# Antibody design against the molybdopterin synthase sulfur carrier subunit

The starting design is an antibody Fv modeled against the sulfur carrier subunit of bacterial molybdopterin synthase. All structures and binding outcomes here are computed predictions, not measurements.

Target sequence: MTITVQFFALLRDRAGVGETKVSLPDGMTVEQAVDRLTAQFPAIVGAVSRIAFAVNREYADGQTILHDGDELALIPPVSGG

Starting design: VH: QVQLVQSGAEVKKPGSSVKVSCKASGGSISDYSISWVRQAPGQGLEWMGWIIPIIGMTNYAQKFQGRVIITADESSNTAYMELNSLKSEDTAVYYCAKDEIEKVEEFYIPADGILDIWGQGTMVTVSS VL: DIVLTQTPLSLPVSLGDQASISCRSSQSLLDSDGDNDLHWYLQKPGQSPKLLIYKASNRDSGVPDRFSGSGSGTDFTLKISRVEAEDLGVYFCSQISRYFTYTFGAGTKLELK

Binder residues carry H: for the heavy chain or L: for the light chain, and target residues have no prefix. Numbering is sequential along each chain.

CDR-H3 makes the broadest contact. H:F107 rests against F8, A54, Y59 and I75, and H:V104 against I75 and V78. Nearby, H:E105 and H:E106 form salt bridges with R12 and R57, respectively. CDR-H2 touches Y59, CDR-L3 lies along R50, A52 and F53, and both H:D112 and L:D37 pair with R50.

## 1. L:I96T

In the L:I96T variant, predicted recognition of the target is about equal to that of the starting design. This CDR-L3 isoleucine lies against R50, which the smaller threonine only grazes, while L:R98 gains a salt bridge with D35. The changes may offset each other, and isoleucine stays.

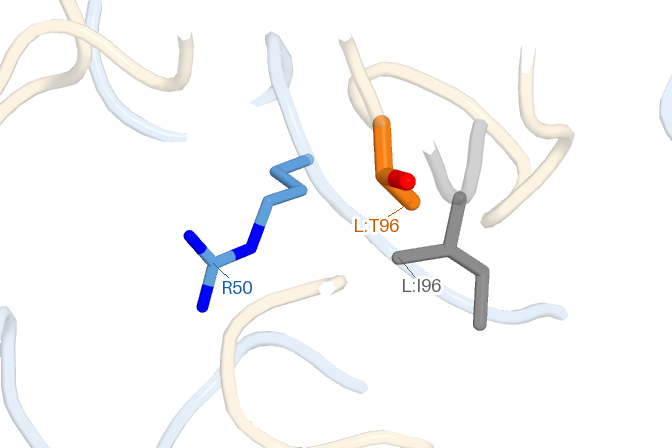
L:I96T beside R50, with the old side chain gray, the new one orange and the target residue blue. These views use one predicted model apiece and draw its polar contacts as dashes; only those that persist from model to model count as bonds in the text.

## 2. H:F107G

Taken on its own, H:F107G is predicted to disfavor binding. Glycine removes the CDR-H3 ring that covers F8, A54, Y59 and I75, and the variant cannot be placed reliably. Lost hydrophobic burial and a looser loop are plausible causes. The mutation is dropped.

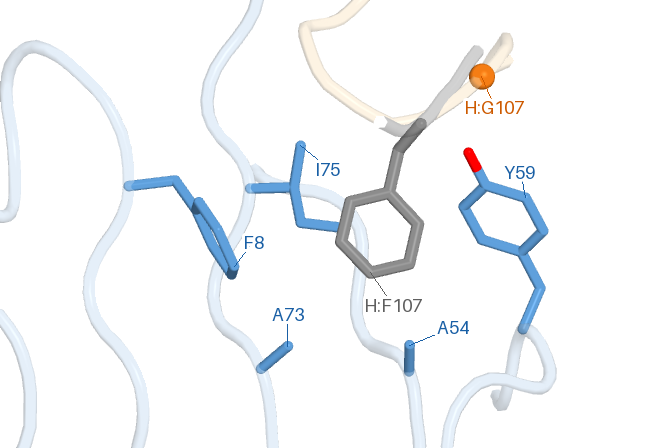
H:F107G with F8, A54, Y59, A73 and I75.

## 3. H:F107W and L:S97A

Consider H:F107W with L:S97A, a pair that improves predicted binding. Tryptophan keeps the partners of phenylalanine and also reaches R57 and A73, while L:97 in CDR-L3 only brushes R50 before and after. The larger ring may fill the patch better, although this design cannot separate the two mutations. Both are carried forward.

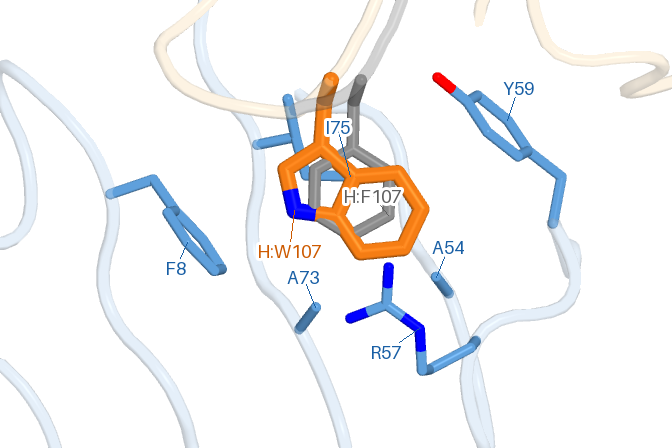
H:F107W with F8, A54, R57, Y59, A73 and I75.

## 4. H:V104M

In the H:V104M variant, the modeled bond with the target is far weaker than in the best design so far. Valine fits against I75 and V78, whereas methionine yields no dependable pose. The site probably suits a short, branched side chain, and valine stays.

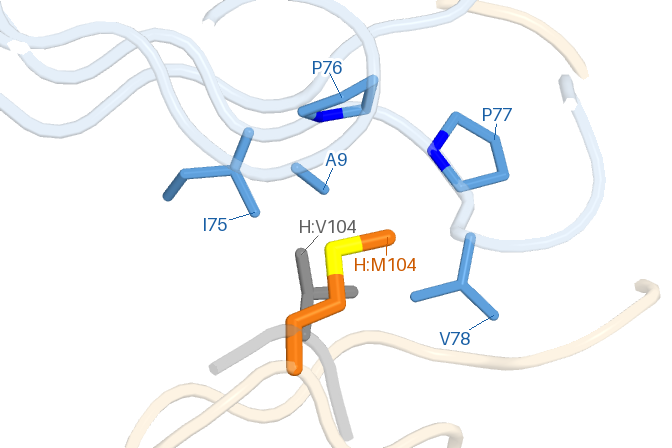
H:V104M laid onto the earlier design's pose, near A9, I75, P76, P77 and V78.

## 5. H:M57K

Against the target, the H:M57K variant is predicted to perform better than the best design so far. In CDR-H2, methionine touches E58 and Y59. Lysine preserves the Y59 contact and forms a salt bridge with E58, while L:R98 gains contact with S49. A long chain with a positive tip seems well matched to neighboring aromatic and acidic residues. Lysine is kept.

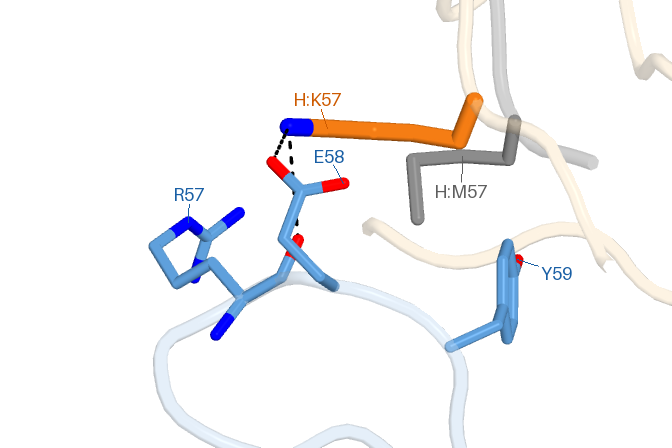
H:M57K with R57, E58 and Y59.

## 6. H:K57T

The H:K57T variant is a weaker predicted binder than the best design so far. Threonine still touches Y59 but cannot form the E58 salt bridge, which supports a role for the charge. H:W50 also loses Y59, although L:D33 gains a hydrogen bond to S79. Lysine stays.

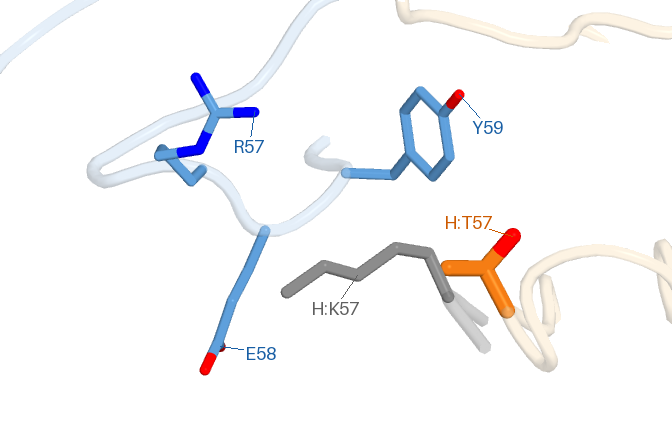
H:K57T with R57, E58 and Y59.

## 7. H:W107F

In the H:W107F variant, predicted recognition is far poorer than in the best design so far. Phenylalanine retains most partners but misses R57. Elsewhere, H:W50 loses Y59 and H:E105 loses its hydrogen bond to the A9 backbone. Because L:A97 remains, this reversal isolates the value of tryptophan, which is retained.

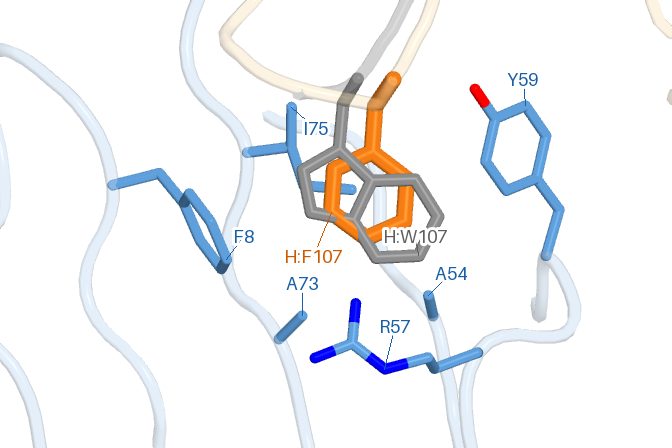
H:W107F with F8, A54, R57, Y59, A73 and I75.

## 8. H:E106D and H:I109M

Taken together, H:E106D and H:I109M are predicted to disfavor binding strongly. Beforehand, the glutamate touches F8 and pairs with R57, while the isoleucine skims A52, Y59 and I75 through P77. Afterward, neither CDR-H3 residue can be placed with confidence. Aspartate may be too short or methionine may fit poorly, and both are dropped.

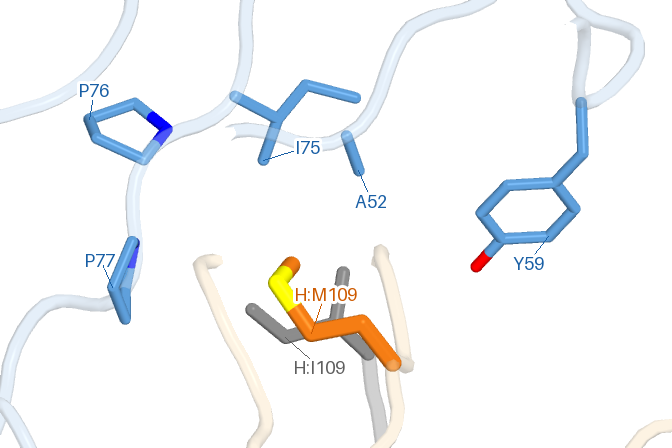
H:I109M with A52, Y59, I75, P76 and P77.

## 9. H:E105D and H:E106L

Consider H:E105D with H:E106L, a pair that greatly worsens predicted binding. Aspartate still touches F8 but loses the R12 salt bridge and the A9 hydrogen bond. Leucine gives up both F8 and R57. H:W50 also leaves Y59, while H:I109 gains I75. The lost charge pairs are a likely cause, though each mutation's share is unknown. Both glutamates stay.

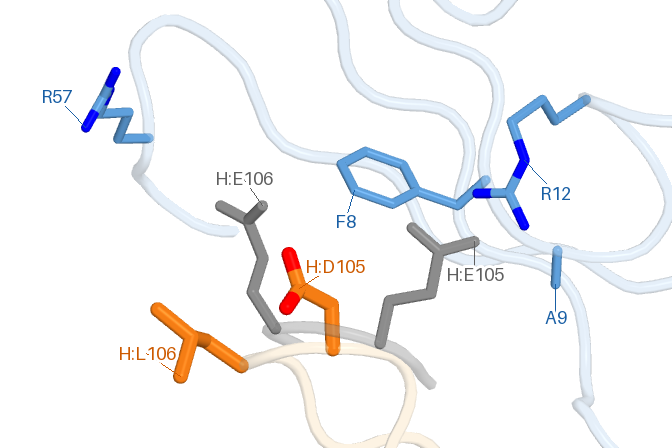
H:E105D and H:E106L with F8, A9, R12 and R57.

## 10. L:F100S

In the L:F100S variant, the modeled bond with the target is stronger than in the best design so far. This CDR-L3 phenylalanine contacts R50, I51 and A52, and serine keeps only A52. However, L:Y99 gains a backbone-to-backbone hydrogen bond with I51, L:D1 gains a backbone hydrogen bond to E31, and H:I109 meets A52. Removing bulk may let the loop settle against the target's main chain. Serine is kept.

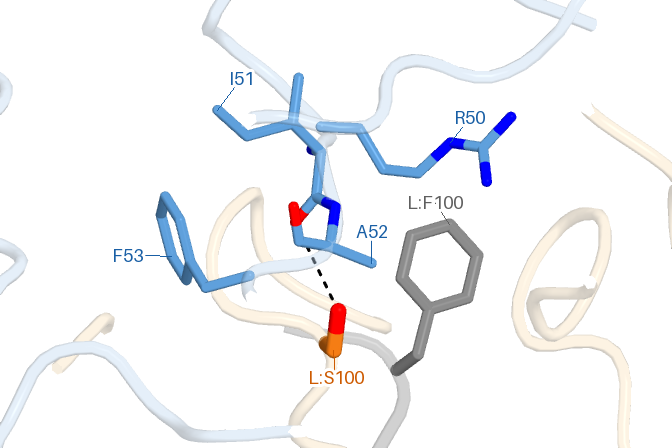
L:F100S with R50, I51, A52 and F53.

## 11. L:S32Y

Against the target, the L:S32Y variant is predicted to perform on par with the best design so far. This CDR-L1 serine lies at the fringe of L10, G46 and S49, while tyrosine rests against L10. The added contact brings no evident benefit, so serine stays.

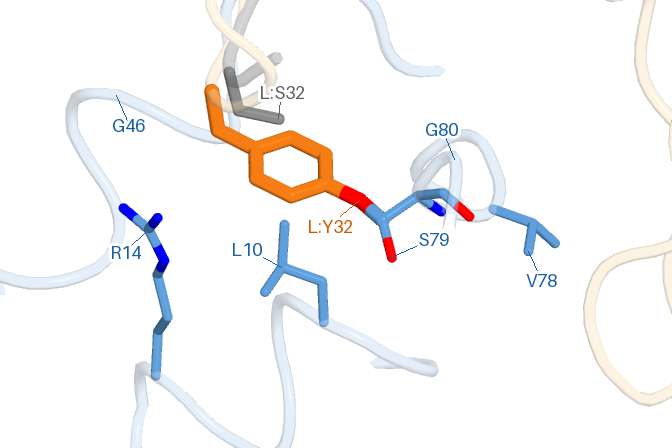
L:S32Y with L10, R14, G46 and V78 through G80.

## 12. L:R98H

The L:R98H variant is much like the best design so far in predicted binding. In CDR-L3, arginine pairs with D35, touches S49 and R50, and makes backbone hydrogen bonds with S49 and I51. Histidine bonds to the I51 backbone and touches F53. L:I96 and L:Y99 gain contacts with R50, but the H:D112 salt bridge and light-chain contacts with E31 disappear. The trade seems even, and arginine stays.

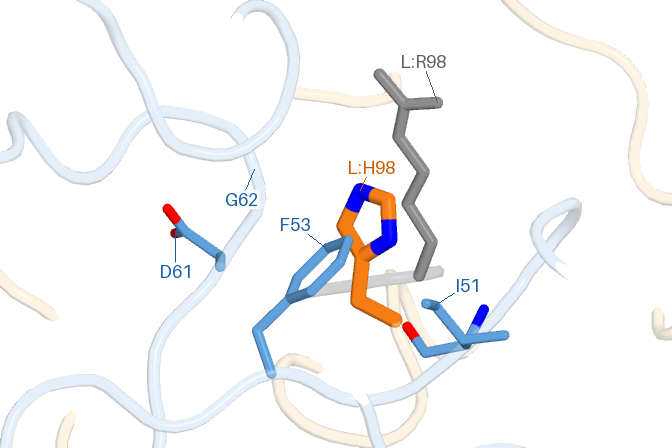
L:R98H with I51, F53, D61 and G62, the old binder laid onto the new pose.

## 13. H:W107D and L:S100P

With H:W107D and L:S100P, predicted recognition is far poorer than in the best design so far. Tryptophan covers the patch around F8 and Y59, and serine touches A52, but their replacements give no trustworthy pose. A small charged group on that largely hydrophobic patch is probably costly, though proline may contribute. Neither is kept.

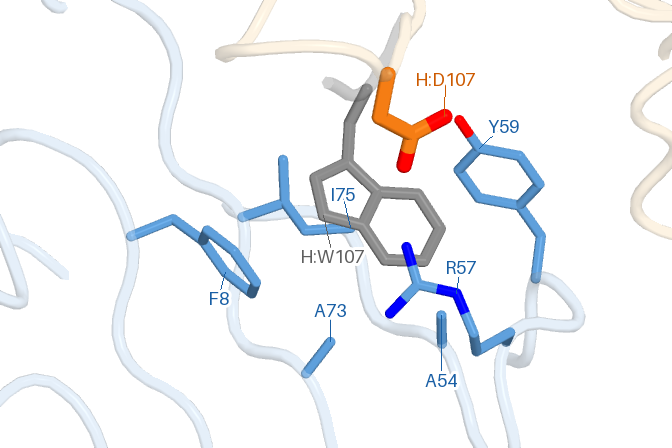
H:W107D laid onto the earlier design's pose, with F8, A54, R57, Y59, A73 and I75.

## 14. L:D31L

Taken on its own, L:D31L appears binding-neutral in the model. This CDR-L1 aspartate hardly reaches S49, whereas leucine leans on R50. Contacts with A52, E31 and S49 are lost elsewhere, perhaps canceling the gain. Aspartate stays.

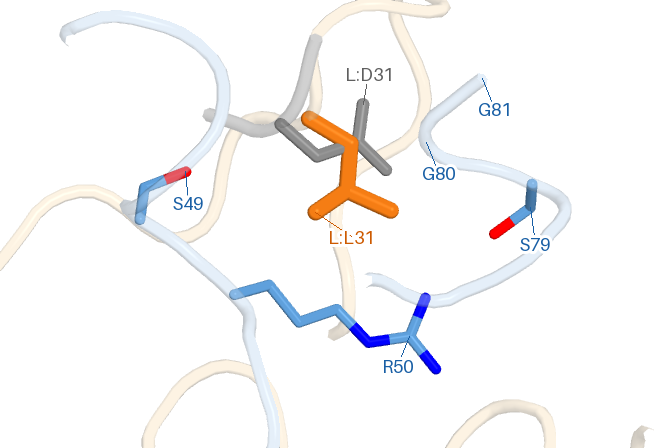
L:D31L with S49, R50 and S79 through G81.

## 15. L:K55G

Consider L:K55G, which leaves predicted binding about the same. The CDR-L2 lysine only grazes G81, and glycine makes no lasting contact, consistent with a peripheral position. H:D112 loses its R50 salt bridge and L:D33 its contact with S79, at no apparent cost. Lysine stays.

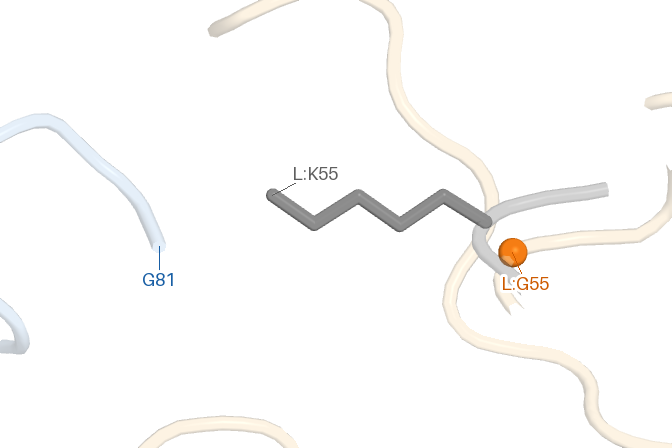
L:K55G with G81.

## 16. L:T101P

In the L:T101P variant, the modeled bond with the target is stronger than in the best design so far. Threonine scarcely meets D61 and proline has no steady partner, so the effect is probably indirect. L:A97 gains a backbone-to-backbone hydrogen bond with I51, L:R98 meets F53, and L:Y99 hydrogen-bonds to R50, while some contacts with A52, E31 and S49 go. Proline restricts the backbone and may hold CDR-L3 in a favorable shape. It is kept.

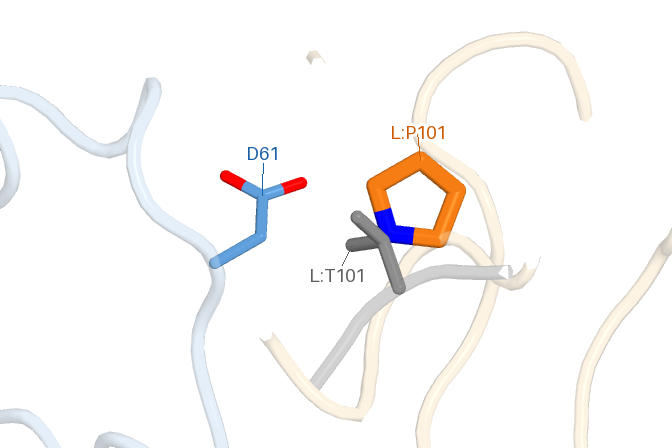
L:T101P with D61.

## 17. L:S32Y

Against the target, L:S32Y, now alongside L:P101, is predicted to perform worse than the best design so far. Serine here touches A47. Tyrosine keeps that contact, adds L10 and P77, and hydrogen-bonds to the P77 backbone, so the contacts do not explain the decline. A mutation that is neutral in one background can be costly in another. Serine stays.

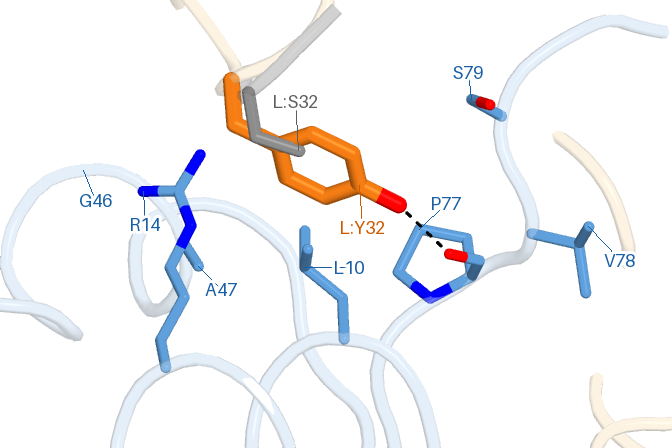
L:S32Y with L10, R14, G46, A47 and P77 through S79.

## 18. L:A97E and L:Y99W

The variant with L:A97E and L:Y99W is a far weaker predicted binder than the best design so far. Glutamate loses alanine's backbone bond with I51 and only skims S49 and R50. Tryptophan keeps tyrosine's partners R50, I51 and A52, bonds to the R50 backbone and adds P77. L:L30 loses its hydrogen bond to S49, while H:Q62 gains Q63 and H:I109 gains A52. Disturbed backbone bonding may be responsible, but neither mutation can be singled out. Both are dropped.

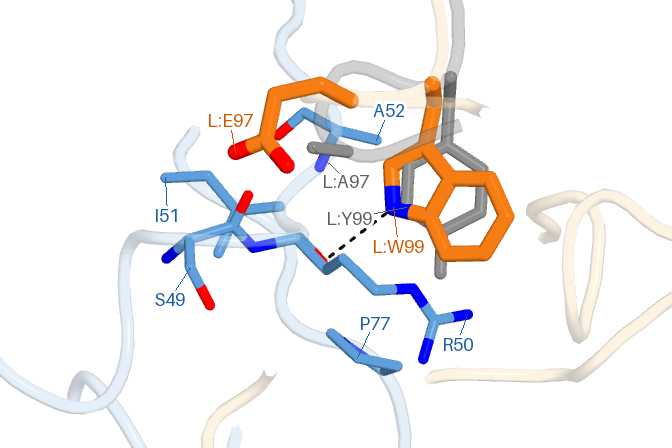
L:A97E and L:Y99W with S49, R50, I51, A52 and P77.

## The final design and what the target favors

The best design overall is design 16, which carries H:M57K, H:F107W, L:S97A, L:F100S and L:T101P. It is predicted to bind far better than the start, and its interface is modeled with confidence.

Final design: VH: QVQLVQSGAEVKKPGSSVKVSCKASGGSISDYSISWVRQAPGQGLEWMGWIIPIIGKTNYAQKFQGRVIITADESSNTAYMELNSLKSEDTAVYYCAKDEIEKVEEWYIPADGILDIWGQGTMVTVSS VL: DIVLTQTPLSLPVSLGDQASISCRSSQSLLDSDGDNDLHWYLQKPGQSPKLLIYKASNRDSGVPDRFSGSGSGTDFTLKISRVEAEDLGVYFCSQIARYSPYTFGAGTKLELK

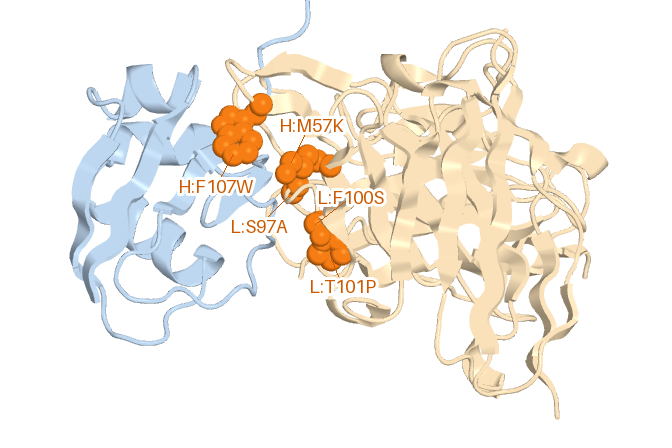
The final complex, with the target pale blue, the binder pale orange and side chains that differ from the start as orange spheres.

On the heavy chain, the predictions favor tryptophan at H:107 over the patch around F8, Y59 and I75, compact valine at H:104, and lysine at H:57 beside E58. They also favor keeping the glutamates at H:105 and H:106 that reach R12 and R57, although that evidence comes from paired mutations.

On the light chain, they favor small serine at L:100 and proline at L:101, apparently helping CDR-L3 lie along the I51 backbone. The substitutions tried at L:31, L:55, L:96 and L:98 make little predicted difference.

The predictions argue against shrinking H:107, placing methionine at H:104, removing the charge at H:57, or combining L:A97E with L:Y99W. They also favor serine over tyrosine at L:32 once L:P101 is present, even though tyrosine touches more of the target.